The surface this nanobody covers on its target, an Activator of Hsp90 ATPase homologue 1/2-like C-terminal domain-containing protein from Hyphomicrobiales, spans several strands and the neighboring loops and helices. It mixes aromatic and methionine side chains with many acidic ones.

Target sequence: MTRTLNAPRALVWKAWTEPEHIVRWWGPRNYTTKIIKQDVRVGGEWRYQQETPEGDAYVFIGKFLEVVEPEKLVNTFGVEGMFEDKTLVETHTFEERDGKTFYRSISRFDTIEERDGMVASGMEGGARESMDKLEELLADLQQA

Starting nanobody: EVQLVESGGGLVQAGGSLRLSCVASGILRKYGWLAWYRQPPGNERDWVATIIMGYLFYADSVKGRFTVSRDNAKNTLYLQMNSLEPEDTATYYCWDRNNNIWGQGTLVTVSS

Folding the sequences together gives this model.
Amino acid sequence: MTRTLNAPRALVWKAWTEPEHIVRWWGPRNYTTKIIKQDVRVGGEWRYQQETPEGDAYVFIGKFLEVVEPEKLVNTFGVEGMFEDKTLVETHTFEERDGKTFYRSISRFDTIEERDGMVASGMEGGARESMDKLEELLADLQQA
Amino acid sequence: EVQLVESGGGLVQAGGSLRLSCVASGILRKYGWLAWYRQPPGNERDWVATIIMGYLFYADSVKGRFTVSRDNAKNTLYLQMNSLEPEDTATYYCWDRNNNIWGQGTLVTVSS
Repeated sequence: MTRTLNAPRALVWKAWTEPEHIVRWWGPRNYTTKIIKQDVRVGGEWRYQQETPEGDAYVFIGKFLEVVEPEKLVNTFGVEGMFEDKTLVETHTFEERDGKTFYRSISRFDTIEERDGMVASGMEGGARESMDKLEELLADLQQA
Repeated sequence: EVQLVESGGGLVQAGGSLRLSCVASGILRKYGWLAWYRQPPGNERDWVATIIMGYLFYADSVKGRFTVSRDNAKNTLYLQMNSLEPEDTATYYCWDRNNNIWGQGTLVTVSS
């Protein structure tokens, strides 16, 4: 996934790493996010709870594998209660271009299924809504 | 009430492909937790693949061969099965974890 964000890279990095910001943008619209853990360092754990409008709760979990402020985050991604503790690896990169941030994300499986992985289509709606909320947050933060 | 109906099973030679469908009678949650399971003859039901909020997870035995996807406009969950092996012979079930509802299953037989 790629997106040009209308904010300096330093602000985008804060939005990705600080719990007070993450709760405002991470997840689809009308979902409530709570930050249980956010330890942004190599080997640090992250853990977010999401509540759906219907009252279900999901707990997303992972660890940071690479932290290169302000340009790169690599993390594992899993869901609590998933059979056999399966995880994904996500790579996030941030490049500053003309006072804006070019964001790229790549989700990697351990296999070639990533290339065939209808992942882009399955992530499309939720990822787009989260990115829209992020753009709204970034605009709001720059008005203060 | 949501009900799930699987289809697309059948007899296929080893190395072949099948695409399974799971059609919901009601509206599935847009970013729900949906899964495919399979039950080999005489065995317990095993996990195959999960889609949750667009994130995809696969059992090791099917990674690189199977792909789960969904079409929200059609209220349908899919399982594309490639490079099928005799060990993939099973009744395949879809599961809506949010409503805790299972389909009736569709039989896949992979011949040598």

Nothing here is measured: all structures and binding effects are computational predictions. Numbering is sequential along each chain and follows no antibody scheme. Every substitution is in the binder, and each step is built on and compared with the current lead, initially the starting nanobody.

The first step is Leu56Tyr, in CDR2, where the leucine rests against Met118 in a target helix. The change is computed to be about neutral, so leucine stays. Tyrosine keeps that contact and adds target Gly117, which suggests room for a larger side chain but little reward for it.

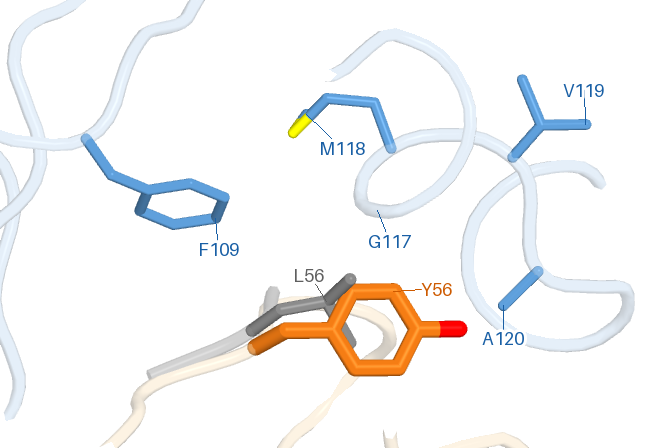
Leu56Tyr near target Gly117 and Met118, with the old side chain in gray, the new one in orange and target residues in blue. Dashes in these pictures mark polar contacts in a single prediction; the text follows the consensus of the predictions, so the two can differ.

Tyr55Trp enlarges the adjacent CDR2 residue, which touches target Phe77, Leu88 and Met123. It is computed to be unfavorable. Tryptophan exchanges target Met123 for Phe60, and binder Phe57 loses contact with target Gly78. The larger ring may disturb the packing around it.

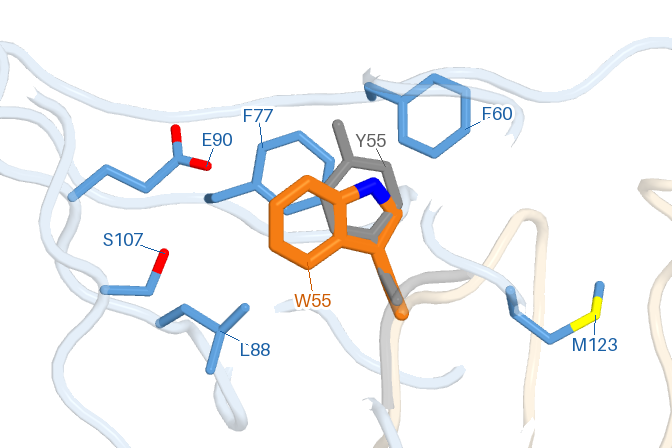
Tyr55Trp among target Phe60, Phe77, Leu88 and Met123.

Thr50Trp/Ile52Leu alters two CDR2 residues, the threonine lying against target Met82 and the isoleucine against target Tyr58 and Val79. The pair is computed to be strongly unfavorable. Both positions keep their partners, while the tryptophan adds target Phe83 and the leucine target Phe60. These contacts do not explain the loss, and neither substitution can be blamed alone.

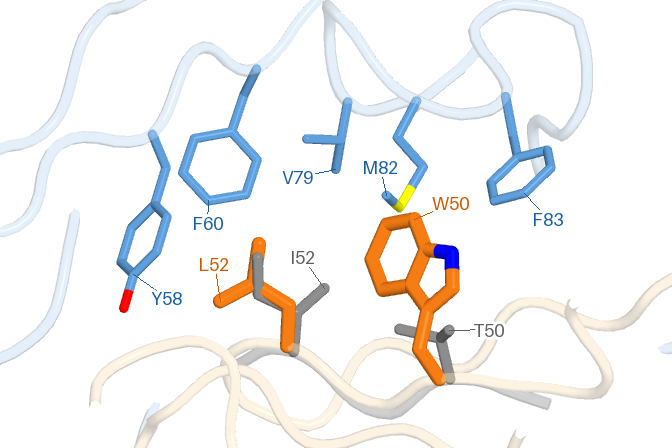
Thr50Trp/Ile52Leu with target Tyr58, Phe60, Val79, Met82 and Phe83.

Phe57Val replaces a CDR2 ring that lies across target Phe77, Gly78, Val79, Met82, Lys86, Thr87 and Leu88. The result is computed to be highly unfavorable, and no reliable bound arrangement emerges. Valine is hydrophobic too, but probably too short to cover this broad patch.

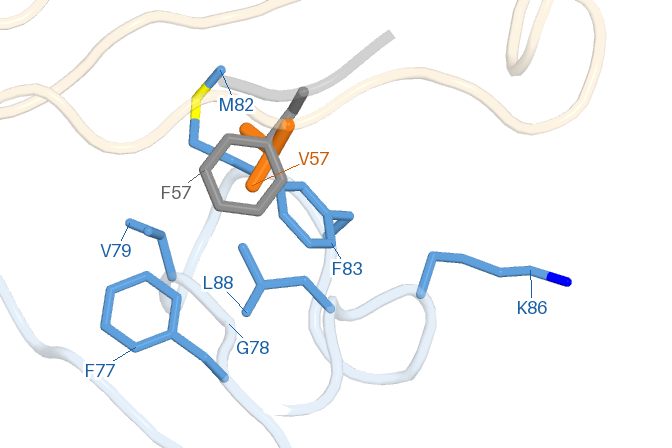
Phe57Val beside target Phe77, Val79, Met82, Lys86 and Leu88.

In Arg29Tyr/Tyr58Leu, the CDR1 arginine starts with salt bridges to target Glu54 and Asp56, while the CDR2 tyrosine only grazes target Lys86. Together the substitutions are computed to be unfavorable. The new tyrosine still touches target Glu54 but forms no salt bridge, and the leucine reaches target Glu114. Lost charge pairing is a plausible cause, though the two effects are not separated.

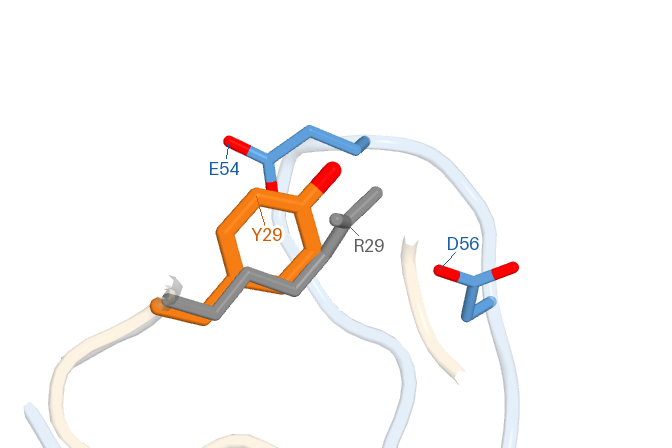
Arg29Tyr opposite target Glu54 and Asp56.

Gly54Leu adds a side chain where CDR2 only brushes target Met123. This step is computed to be favorable, and the variant becomes the current lead. Leucine settles against target Pro28, Met123 and Gly126, and binder Ile51 now reaches target Met123 too. The added nonpolar burial seems to outweigh the losses, which include the polar links from binder Lys30 and Tyr31 to target Glu129.

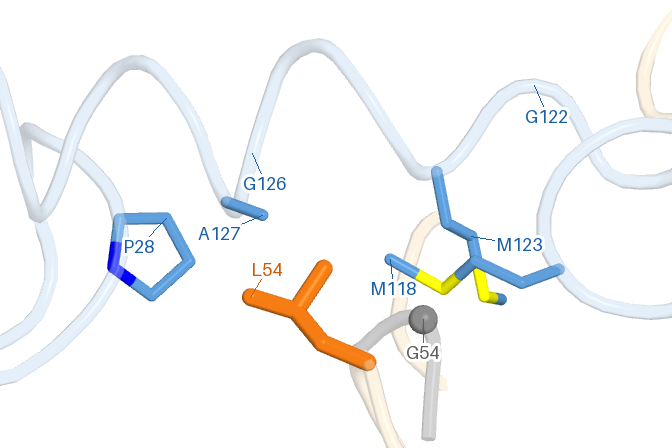
Gly54Leu near target Pro28, Met123 and Gly126.

With Leu54 carried forward, Tyr31Leu/Gly32Leu changes CDR1, where the tyrosine sits against target Pro28 and the target's own Tyr31, and the glycine lies at the edge of target Tyr58. The combination is computed to be strongly unfavorable. The binder can no longer be placed with confidence. Loss of the ring, crowding at the former glycine, or both could be responsible.

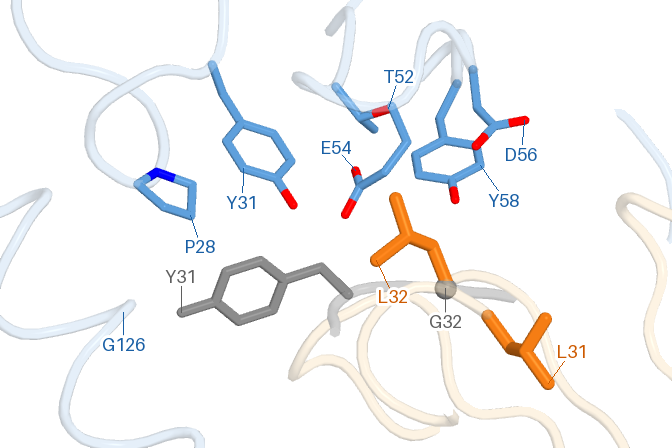
Tyr31Leu/Gly32Leu, overlaid on the earlier design's pose, with target Pro28, Tyr31 and Tyr58.

Arg29Leu replaces the CDR1 arginine, which now touches target Glu54 and forms a salt bridge with target Asp56. It is computed to be unfavorable by a wide margin, leaving no dependable model of the complex. This single substitution supports the idea that these two acids favor a positive partner over a hydrophobic one.

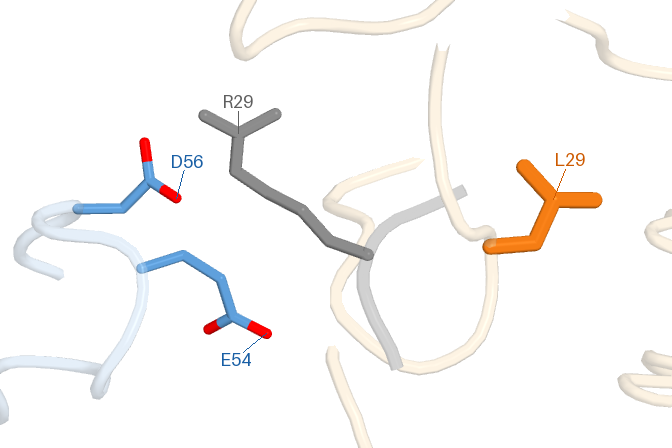
Arg29Leu, overlaid on the earlier design's pose, beside target Glu54 and Asp56.

Leu56Asp puts an acid where the CDR2 leucine contacts target Glu114, Gly117 and Met118. The effect is computed to be strongly unfavorable. The binder shifts, the aspartate only skims target Val119, Ser121 and Gly122, and binder Asp60 loses its salt bridge to target Lys86. Unlike leucine or tyrosine, aspartate probably cannot cover the methionine, and the nearby glutamate may repel it.

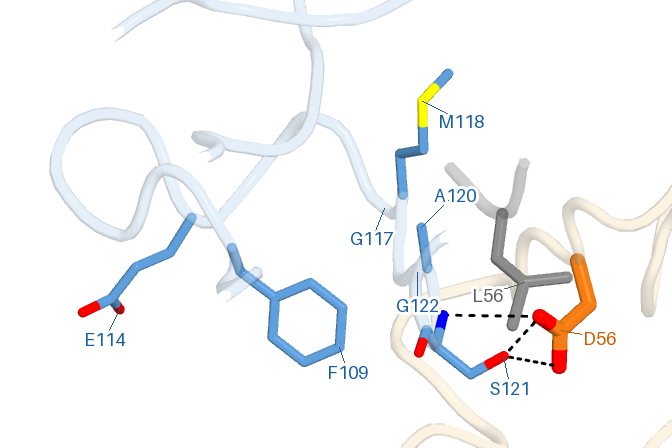
Leu56Asp with target Glu114, Gly117, Met118 and Ser121.

Tyr55Leu exchanges the CDR2 ring, now against target Phe60 and Phe77, for a branched aliphatic group. This is computed to be highly unfavorable. Leucine keeps both partners and adds target Met118, so its own contacts do not explain the result. The cost may lie elsewhere, as binder Ile51 and Met53 lose contact with target Met123 and Gln50, respectively.

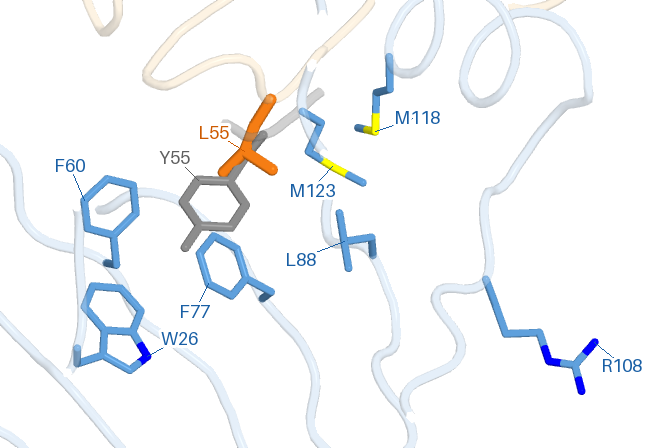
Tyr55Leu among target Phe60, Phe77 and Met118.

Tyr31Ser/Phe57Glu replaces the CDR1 ring on target Pro28 and Tyr31 together with the CDR2 ring on target Phe77, Gly78, Val79, Phe83, Lys86 and Leu88. The pair is computed to be strongly unfavorable, and the binder's placement becomes uncertain. A carboxylate on a largely nonpolar patch is probably costly, although the serine may contribute as well.

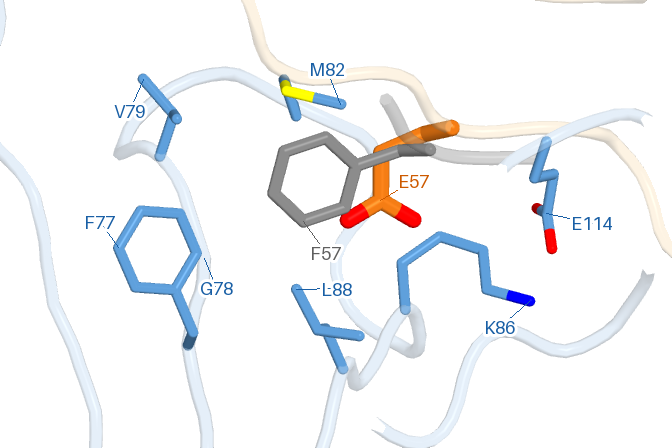
Phe57Glu near target Phe77, Val79, Lys86 and Leu88.

Phe57Tyr adds just a hydroxyl to the CDR2 ring on that same patch. It is computed to be very unfavorable. Of the six target partners, only Lys86 remains. The site appears to have neither room nor a hydrogen-bond partner for the hydroxyl, so an aromatic ring alone is not enough.

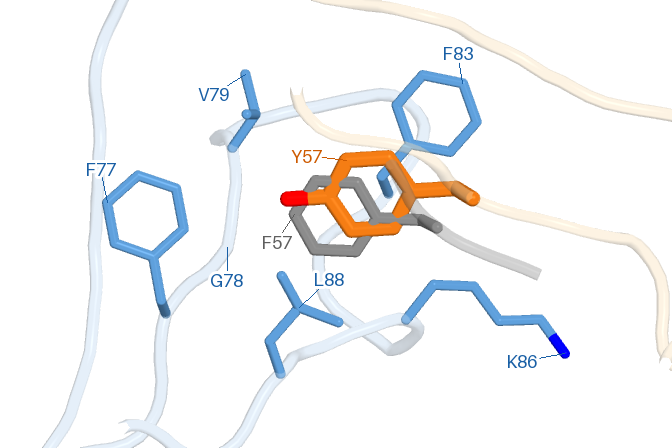
Phe57Tyr with target Phe77, Val79, Phe83, Lys86 and Leu88.

Phe57Pro puts proline in place of that ring, again over target Phe77, Leu88 and their neighbors. This step is computed to be strongly unfavorable and yields no trustworthy complex. Proline offers much less surface and restricts the backbone, and either could undo the fit.

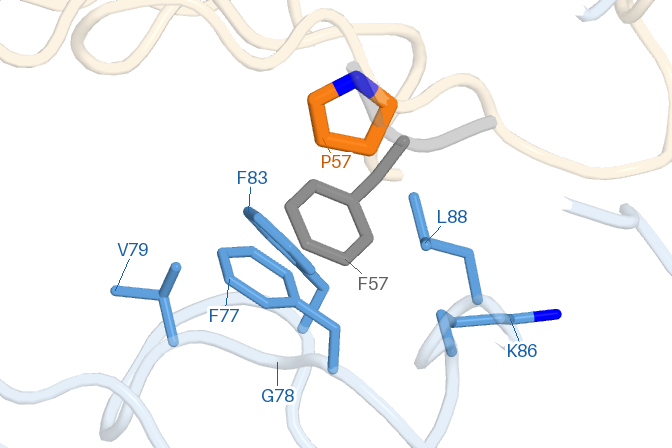
Phe57Pro beside target Phe77, Gly78, Val79 and Leu88.

Tyr55Lys/Asn99Arg changes the CDR2 tyrosine on target Phe60 and Phe77, along with a CDR3 asparagine that has no persistent target contact. The pair is computed to be favorable, and both substitutions join the current lead. Lysine lies along target Phe77 and Leu88 and forms a salt bridge with target Glu90, while the arginine finds no lasting partner. Binder Tyr31 also regains its hydrogen bond to target Glu129. A nonpolar stem with a charged tip may offer what tyrosine, tryptophan and leucine cannot, but the lysine is not tested alone, so the credit belongs to the pair.

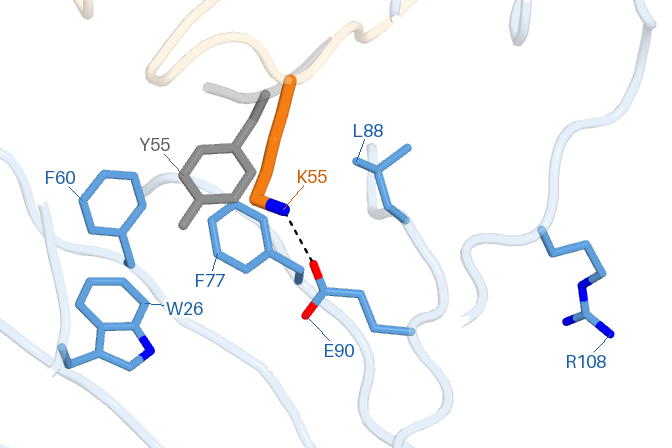
Tyr55Lys among target Phe60, Phe77, Leu88 and Glu90.

Leu56Pro replaces the CDR2 leucine resting on target Met118. The outcome is computed to be highly unfavorable, with no well-defined bound position. Since tyrosine is tolerated here, the trouble is probably proline's short reach or its constraint on the backbone.

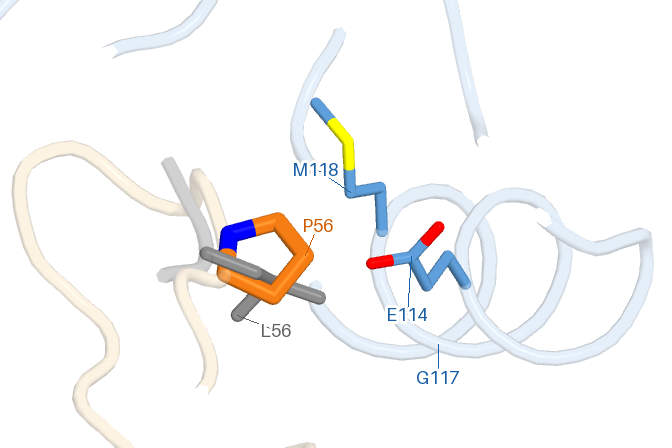
Leu56Pro, overlaid on the earlier design's pose, near target Glu114, Gly117 and Met118.

Leu54Gly/Lys55Tyr restores two starting CDR2 residues, replacing the leucine on target Met123 and the lysine on target Phe77, Leu88 and Glu90. The reversal is computed to be unfavorable. Glycine makes a backbone hydrogen bond to target Ser121 and tyrosine touches target Phe77, Leu88 and Met123, but the salt bridge is gone. Binder Arg99 is still present, so it does not by itself account for the current lead's advantage.

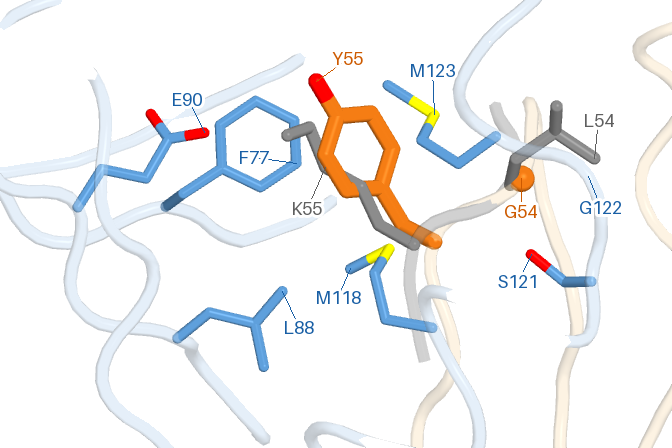
Leu54Gly/Lys55Tyr with target Phe77, Leu88, Glu90, Ser121 and Met123.

Trp33Leu/Tyr58Arg alters a CDR1 tryptophan spanning target Tyr58, Val79 and Met82, and the binder's own Tyr58 in CDR2, now against target Glu114. It is computed to be strongly unfavorable. Leucine trades target Val79 for Phe83, and arginine forms a salt bridge with target Glu114. Losing the broad indole may outweigh the new charge pair, although this step cannot separate the two.

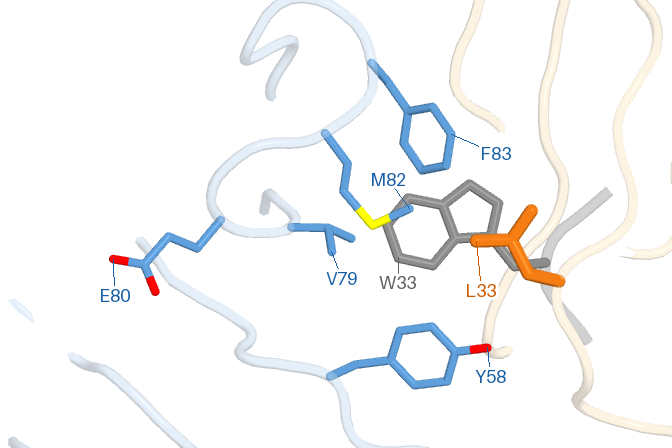
Trp33Leu beside target Tyr58, Val79, Met82 and Phe83.

Tyr58Lys changes only that CDR2 tyrosine next to target Glu114. The substitution is computed to be favorable and is kept. Lysine forms salt bridges with both Asp110 and Glu114 of the target, and binder Ile51, Leu54 and Leu56 each gain a contact. Charge complementarity is the likely reason, which also hints that Trp33Leu is the costly half of the preceding step, though arginine and lysine need not behave alike.

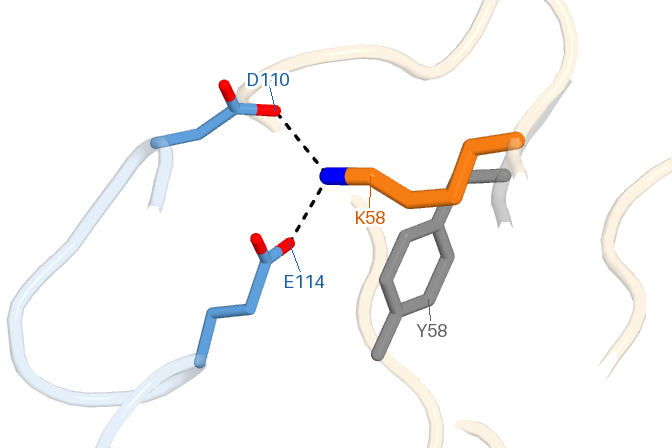
Tyr58Lys opposite target Asp110 and Glu114.

This variant is the best design overall, carrying Gly54Leu/Tyr55Lys/Tyr58Lys/Asn99Arg. Against the starting nanobody the combination is computed to be strongly favorable, and its interface is predicted with confidence.

Final nanobody: EVQLVESGGGLVQAGGSLRLSCVASGILRKYGWLAWYRQPPGNERDWVATIIMLKLFKADSVKGRFTVSRDNAKNTLYLQMNSLEPEDTATYYCWDRNRNIWGQGTLVTVSS

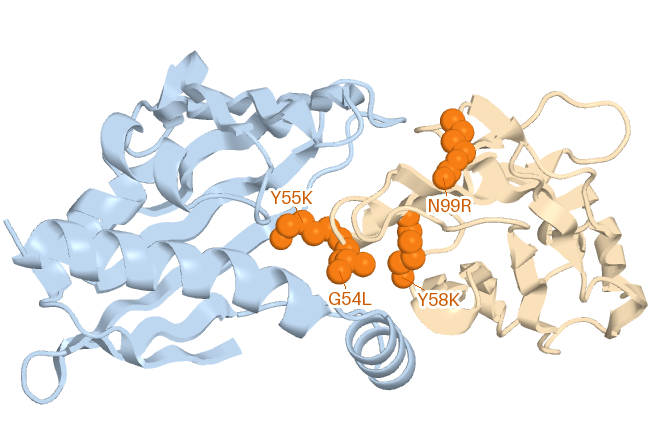
The whole final complex, with the target in pale blue, the binder in pale orange and the side chains that differ from the start as orange spheres.

For this target, the predictions favor a closely fitted hydrophobic CDR2 with positive charges placed at the surrounding acids. Binder position 57 needs phenylalanine over target Phe77 and Leu88, as no replacement tried there holds up. Leucine suits binder position 54 against target Met123, and position 56 accepts leucine or tyrosine against target Met118. The favored charges are binder Arg29 at target Asp56, binder Lys58 at target Asp110 and Glu114, and probably binder Lys55 at target Glu90. Binder Tyr31 and Trp33 are best left aromatic, though that evidence comes only from paired substitutions.

The predictions argue against proline at binder positions 56 and 57, an acid at 56, even an added hydroxyl at 57, tryptophan or leucine at 55, loss of the charge at 29, and Thr50Trp/Ile52Leu as a pair. Extra contacts alone do not ensure better predicted binding: the favored designs add a nonpolar side chain where there is none, or bring a lysine to a target acid while keeping the hydrophobic center in place.